# Design review: a nanobody against an HTH hxlR-type protein

The target is an HTH hxlR-type domain-containing protein from Flavobacteriia.

Target sequence: MLDFEFRSHCPISSALDIFGDKWSLVIIRDLFIGINTYSDFLKSPEKISTNILVDRIKKLRSHGILEFKRDVNDNKIKYYYLTDSGIDLFPMIMNLSLWSRKHLHVEPGPFSKRDYALIDLNGLDSFLKETTSKYIKTRETILN

Starting nanobody (VHH), numbered sequentially along the chain: EVQLVESGGGLVQAGGSLRLSCVASGIIVSDHDLAWYRQPPGNERDWVATIIGETKVYADSVKGRFTVSRDNAKNTLYLQMNSLEPEDTATYYCWDDFLHIWGQGTLVTVSS

Modelled complex:
Amino acid sequence: MLDFEFRSHCPISSALDIFGDKWSLVIIRDLFIGINTYSDFLKSPEKISTNILVDRIKKLRSHGILEFKRDVNDNKIKYYYLTDSGIDLFPMIMNLSLWSRKHLHVEPGPFSKRDYALIDLNGLDSFLKETTSKYIKTRETILN
Amino acid sequence: EVQLVESGGGLVQAGGSLRLSCVASGIIVSDHDLAWYRQPPGNERDWVATIIGETKVYADSVKGRFTVSRDNAKNTLYLQMNSLEPEDTATYYCWDDFLHIWGQGTLVTVSS
Repeated sequence: MLDFEFRSHCPISSALDIFGDKWSLVIIRDLFIGINTYSDFLKSPEKISTNILVDRIKKLRSHGILEFKRDVNDNKIKYYYLTDSGIDLFPMIMNLSLWSRKHLHVEPGPFSKRDYALIDLNGLDSFLKETTSKYIKTRETILN
Repeated sequence: EVQLVESGGGLVQAGGSLRLSCVASGIIVSDHDLAWYRQPPGNERDWVATIIGETKVYADSVKGRFTVSRDNAKNTLYLQMNSLEPEDTATYYCWDDFLHIWGQGTLVTVSS
């Protein structure tokens, strides 16, 4: 793998160099909703191909956004999880979703409808805190 | 092993009522964020209602007609459906938002 070089000193541009494609944030979204194996990522409605999935997992891992733990009984099974760096992307992902809610005229999926109802009821900050706390507990079940 | 088993579906006339049950095993329902989703024939699964602690949230299409609840003694999640419309026809699924598991579903058919 070639040394990774950022296009500029702009932090926005540098972040986009890592996850500014069509797939990286979708993989991170899937981890937050409990999808955490290679085969389950392939089932996502955006229909990521095997070649792209392998490449994007490798890239996100090399930048410390996600990791995996192998199943104790079957060494072929990997359970992916977000690092603290990866978890810190969640507020941005939710603001991307809210931008889409406001400006795009597309019916949201069922999980998004549920999230929006909670956000409308309790506010975004509360939703982010609770979802992050829940995900951290899920990660602990993988690591332990 | 964790399992969610839905029951209580059936055929009902428009304007009628029905109560769905989701019996859980391997978890304590009061400790988990639980939900109902439904899949109309030929369509994608859609969100109906979620219960988190004492907080209940509903899709706009069912507000005022459906009530989600649980009975901790029976380890069961309920969906009380009133004023049923033909558009409510679907397979209804129980969902555990922490474990990310589905039940098998129970069919509700609302005739006009």

Every statement about binding, like every structure, comes from prediction rather than measurement.

## I52R

From what the model says, I52R likely has no effect on binding. In the starting design, which is the first baseline, I52 in CDR2 rests against L118 on a target helix. Arginine keeps that contact and reaches the target's E130 to form a salt bridge, but it also brings its positive charge near the target's K134. The attraction and repulsion may cancel, and the substitution is not kept.

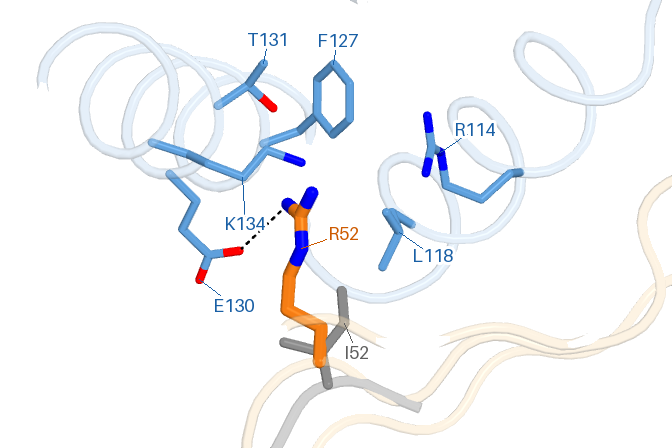
I52R near target residues L118, E130 and K134, with the old side chain in gray, the new one in orange and the target's residues in blue. These views use one predicted model apiece and draw its polar contacts as dashes; the text follows the consensus of the predictions, so the two can differ.

## D97K

D97K is expected to weaken binding severely. D97, in CDR3, forms salt bridges with the target's R114 and K134, both on helices. With lysine there, the nanobody can no longer be placed reliably on the target. The charge reversal probably turns attraction to these basic residues into repulsion. The baseline keeps D97.

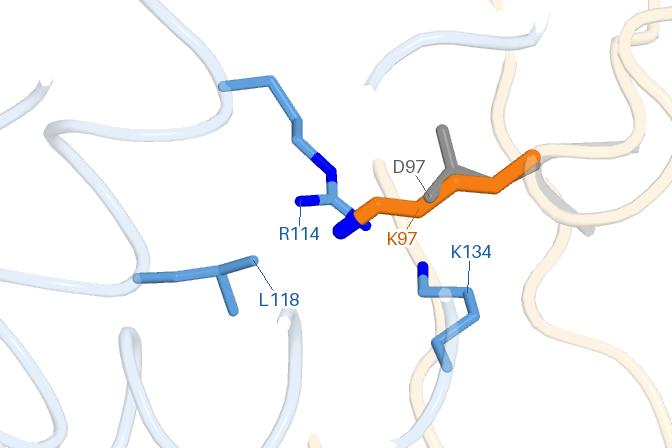
D97K, laid onto the earlier design's pose, with target residues R114, L118 and K134.

## D97T

Predicted engagement of the target by the D97T mutant wanes. Threonine cannot make the aspartate's salt bridges and only grazes the target's I33 and R114. Because even a small, neutral, polar replacement is costly, the negative charge itself appears to matter. The loss is milder than with lysine, plausibly because threonine adds neither repulsion nor much bulk. D97 stays.

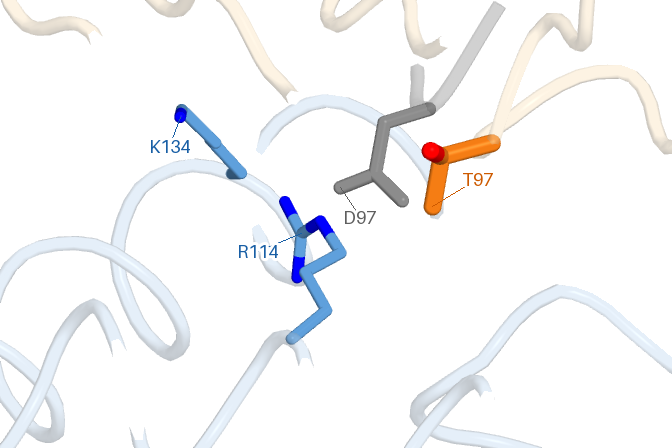
D97T beside target residues R114 and K134.

## F98L

With F98L, the nanobody likely ranks alongside the baseline in predicted binding. F98, in CDR3, lies against the target's K137, and leucine keeps that contact while also meeting the target's K134. The hydrocarbon part of a lysine can accommodate either side chain, so the aromatic ring seems dispensable. The baseline is unchanged.

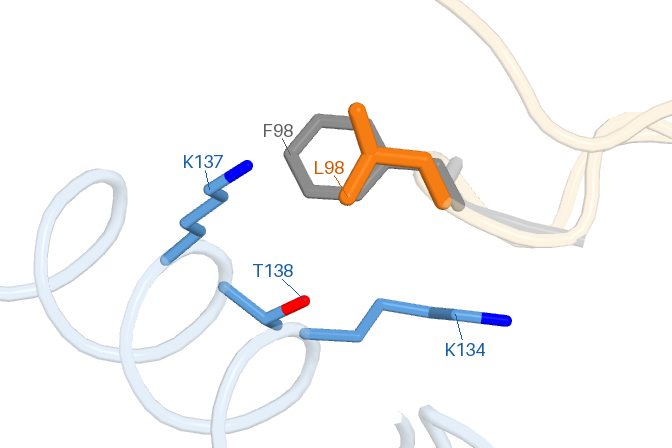
F98L with target residues K134, K137 and T138.

## I52L

As for I52L, the nanobody is computed to bind about as well as before. Moving the branch point of this CDR2 side chain loosens its contact with the target's L118, leaving leucine only brushing that residue and the target's E130 and K134. Close packing at binder position 52 therefore seems to contribute little. I52 remains.

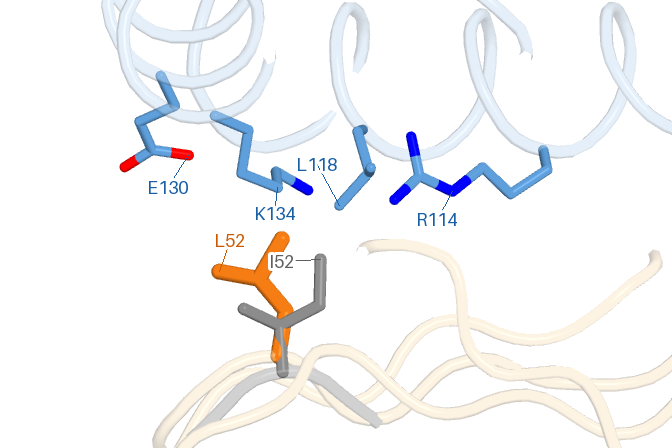
I52L among target residues R114, L118, E130 and K134.

## F98I

From what the model says, F98I likely makes no difference to binding. Where phenylalanine leans on the target's K137, isoleucine sits against the target's K134, and a backbone hydrogen bond forms to the target's T138. The new contacts may simply compensate for the old, suggesting that this part of CDR3 can settle in several equivalent ways. The substitution is not carried forward.

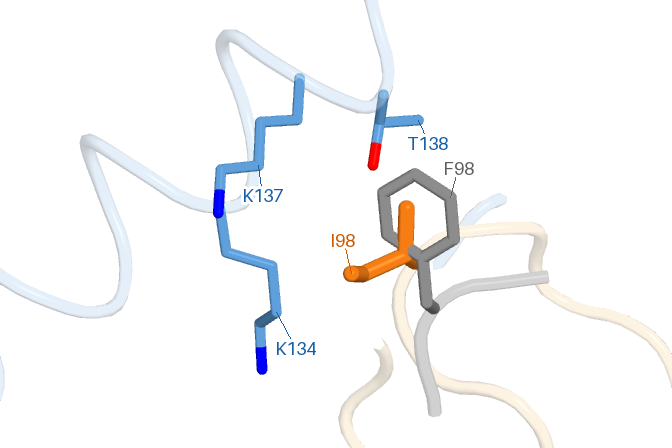
F98I alongside target residues K134, K137 and T138.

## I52V

I52V is expected to leave binding as is. Valine, a carbon shorter than isoleucine, loses the contact with the target's L118 and only skims the target's R114. As with leucine, giving up that packing has no evident cost, which again points to a minor role for it. The baseline retains I52.

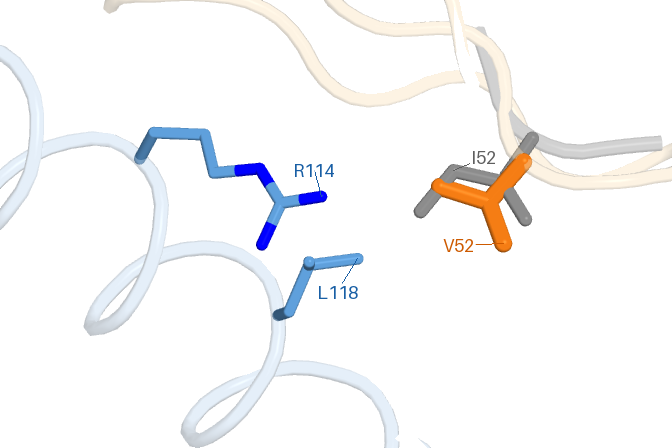
I52V next to target residues R114 and L118.

## I52D

Modelled engagement of the target by the I52D mutant falls. The aspartate trades contact with the target's L118 for a salt bridge to the target's K134, while the binder's D97 loses its own bridge to that lysine.

Since valine gives up the same packing without penalty, the likelier cause is that the new carboxylate draws the lysine away from CDR3. A new salt bridge can be a net loss when it takes its partner from an existing one. The mutant is set aside.

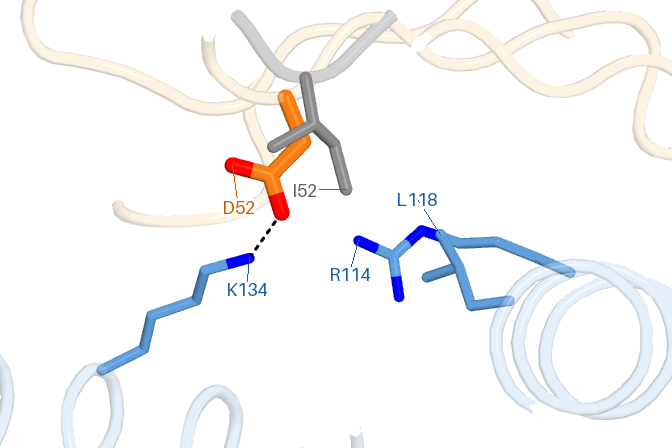
I52D with target residues R114, L118 and K134.

## H100R

With H100R, the nanobody likely ranks above the baseline in predicted binding. H100, in CDR3, contacts the target's I33 and G34, where a helix gives way to a loop. Arginine keeps those contacts, extends to the target's I35 and donates a hydrogen bond to the backbone of the target's I33. Nearby, the binder's F98 gains contact with the target's T138.

Arginine seems to suit this spot because its long chain can lie along the loop while its polar tip finds a backbone carbonyl, with no need for an acidic partner. H100R is carried forward as the new baseline.

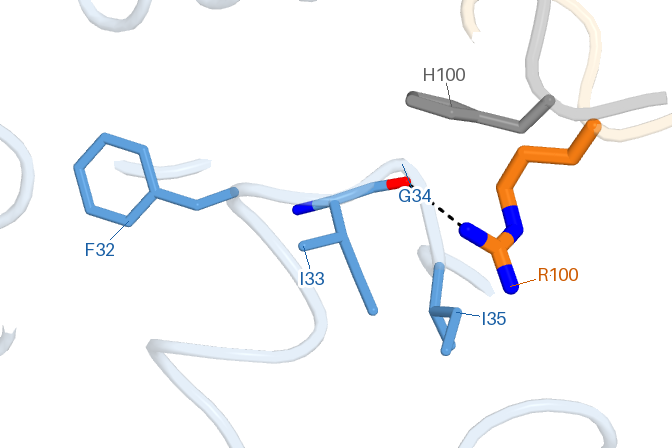
H100R beside target residues F32, I33, G34 and I35.

## T55Y/V57L/F98L

As for T55Y/V57L/F98L, the nanobody ends up binding far worse in the prediction. In the baseline's CDR2, T55 sits at the fringe of the target's L118, L121 and N122, and V57 nestles against the target's A117, L118 and L121. F98, in CDR3, rests on the target's T138. The mutant has no dependable bound arrangement from which to read new contacts.

F98L alone is neutral in the starting design, so suspicion falls on the larger CDR2 side chains, which may crowd the target's helical surface. Neither is tested alone, however, and the combination could be responsible. The H100R baseline stands.

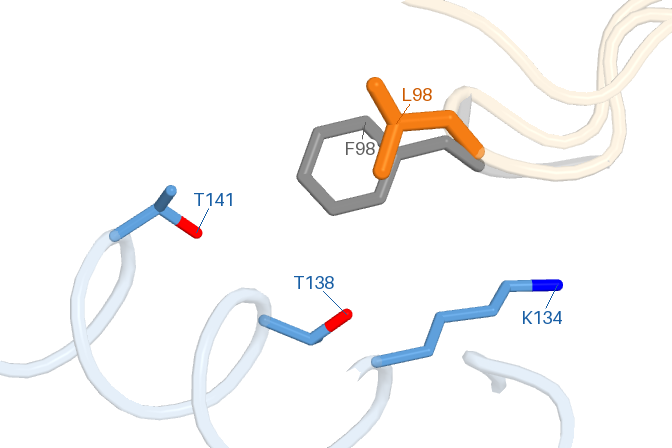
F98L from T55Y/V57L/F98L, laid onto the earlier design's pose, with target residues K134, T138 and T141.

## I52F/D97L/F98L

From what the model says, I52F/D97L/F98L likely diminishes binding greatly. In the baseline, the binder's I52 meets the target's L118, D97 pairs with the target's R114 and K134, and F98 contacts the target's T138. How the mutant would sit on the target is uncertain.

D97L puts a nonpolar group where a carboxylate meets positive charges, and the single substitutions at that position make it a plausible cause. The bulk of I52F or the accompanying F98L may also contribute. None of the three is kept.

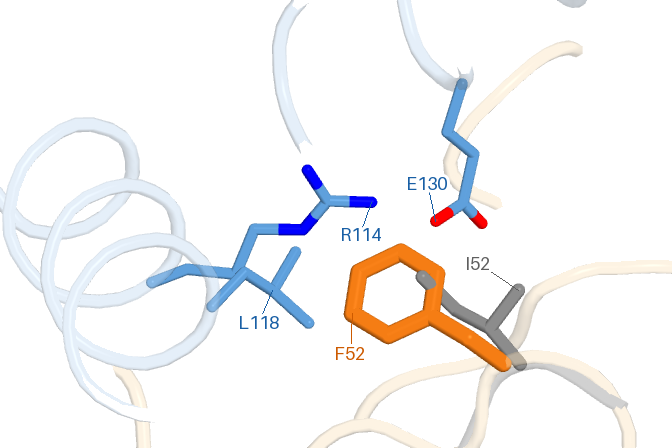
I52F from I52F/D97L/F98L, laid onto the earlier design's pose, with target residues R114, L118 and E130.

## F98N

F98N is expected to improve binding. The phenylalanine's contact with the target's T138 disappears, and asparagine makes only glancing contact with the target's K134, so the contacts do not explain the gain. One possibility is that a small polar residue suits these polar surroundings better than phenylalanine, leucine or isoleucine, which perform alike in the starting design. The baseline becomes F98N/H100R.

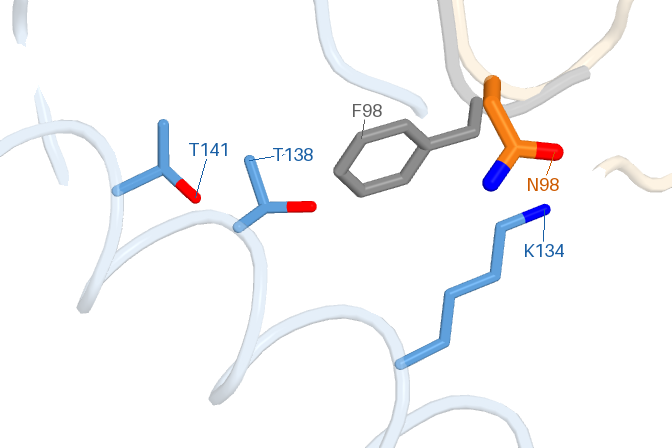
F98N near target residues K134, T138 and T141.

## D97F

Predicted engagement of the target by the D97F mutant drops sharply. Phenylalanine cannot replace the aspartate's salt bridges to the target's R114 and K134, and no trustworthy complex emerges. An aromatic ring can in principle stack against arginine or against the target's nearby F111, but there is no sign of such compensation. Added bulk on top of lost charge may be why it fares worse than threonine. D97 is retained.

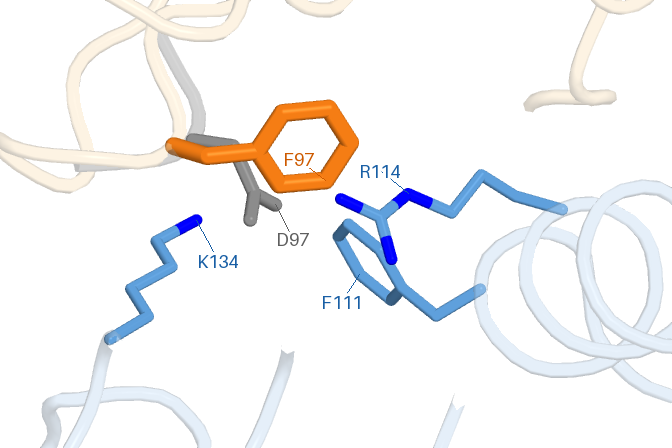
D97F, laid onto the earlier design's pose, with target residues F111, R114 and K134.

## D33W/D97Q/R100M

With D33W/D97Q/R100M, the nanobody likely ranks far below the baseline in computed binding. In the baseline, the binder's D33, in CDR1, forms a salt bridge with the target's K134, D97 bridges to the target's R114 and K134, and R100 lies along the target's I33, G34 and I35. The mutant's placement is too uncertain to assign contacts.

The substitutions strip the negative charge facing the target's R114 and K134, introduce a bulky tryptophan and remove arginine's hydrogen-bonding tip. Any of these could hurt, and their shares cannot be separated. The baseline remains F98N/H100R.

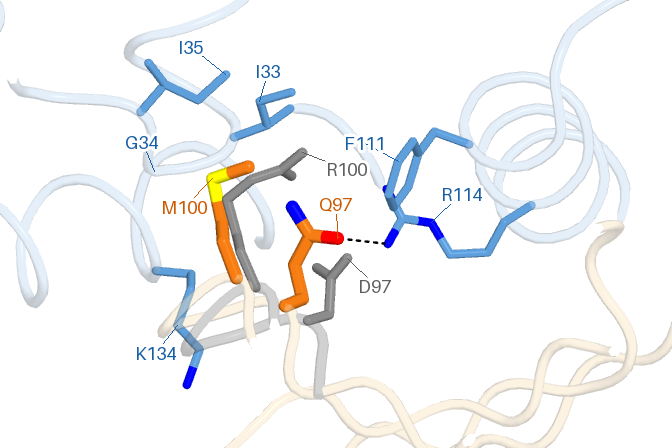
R100M and D97Q with target residues I33, G34, I35, F111, R114 and K134.

## T50S/I52V/L99T

As for T50S/I52V/L99T, the nanobody ends up with better predicted binding. Little changes in the contacts of the substituted residues. In CDR2, S50 grazes the target's R114 just as threonine does, and V52 keeps the isoleucine's contact with the target's L118. Position 99, in CDR3, has no lasting contact with the target as either leucine or threonine.

The visible difference is at the binder's D33, which gains a salt bridge to the target's R114. Smaller CDR2 side chains may give that arginine room to approach, while L99T may affect the shape of CDR3. I52V alone is neutral in the starting design and the others are never isolated, so the credit belongs to the set. All three are carried forward.

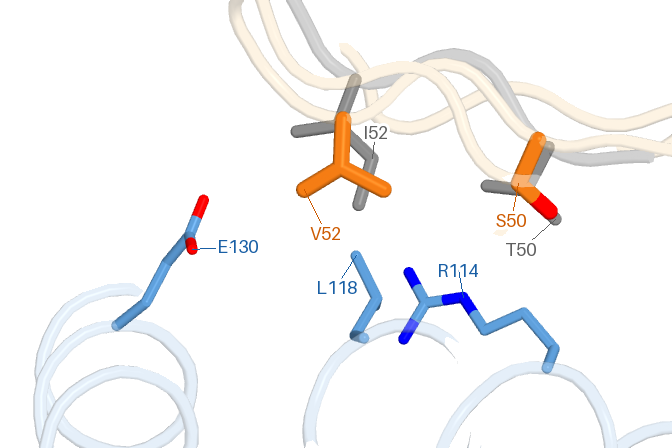
I52V and T50S with target residues R114, L118 and E130.

## T50S/I52V/F98N/L99T/H100R

The best design overall combines these five substitutions. It is predicted to bind far better than the starting nanobody, and its interface is modelled with confidence.

Final sequence: EVQLVESGGGLVQAGGSLRLSCVASGIIVSDHDLAWYRQPPGNERDWVASIVGETKVYADSVKGRFTVSRDNAKNTLYLQMNSLEPEDTATYYCWDDNTRIWGQGTLVTVSS

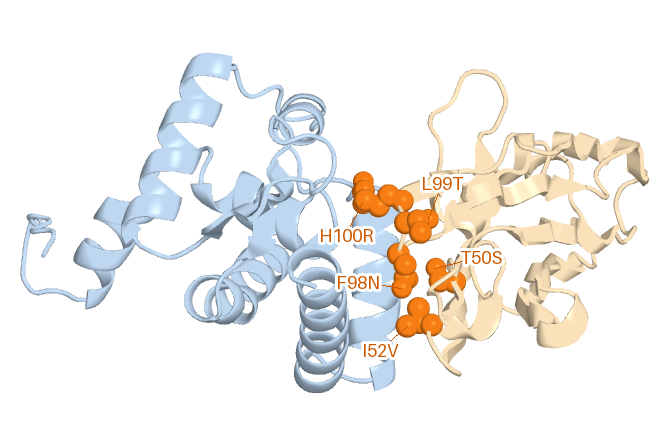
The whole final complex, with the target in pale blue, the binder in pale orange and the side chains that differ from the start as orange spheres.

## What the target wants from a binder

Above all, the predictions favor acidic side chains facing the target's R114 and K134. The binder's D33 and D97 each pair with both residues in the final design. The evidence is strongest for D97, where every replacement tried lowers predicted binding, whereas D33 is changed only in combination.

The framework supplies a largely aromatic contact surface. The binder's Y37, W95 and W102 gather around the target's F111, with Y37 also reaching the target's P110. The binder's W47 covers the target's P110, K113, R114 and A117, and the binder's D46 forms a salt bridge with that same K113. These positions are never varied, so the case for keeping them rests on modelled contacts alone.

Around this core, the predictions favor arginine at binder position 100, running along the target's I33 to I35, and asparagine over phenylalanine at binder position 98. In CDR2, modest aliphatic side chains at 52 and 57 cover the target's A117, L118 and L121, although position 52 tolerates some variety. The binder's S50, V52 and T99 are favored as a group.

The predictions argue against removing or reversing the charge at binder position 97, and against an aspartate at 52, which may compete for the target's K134. More tentatively, since the evidence comes from a combined mutant, they also discourage enlarging binder positions 55 and 57 together.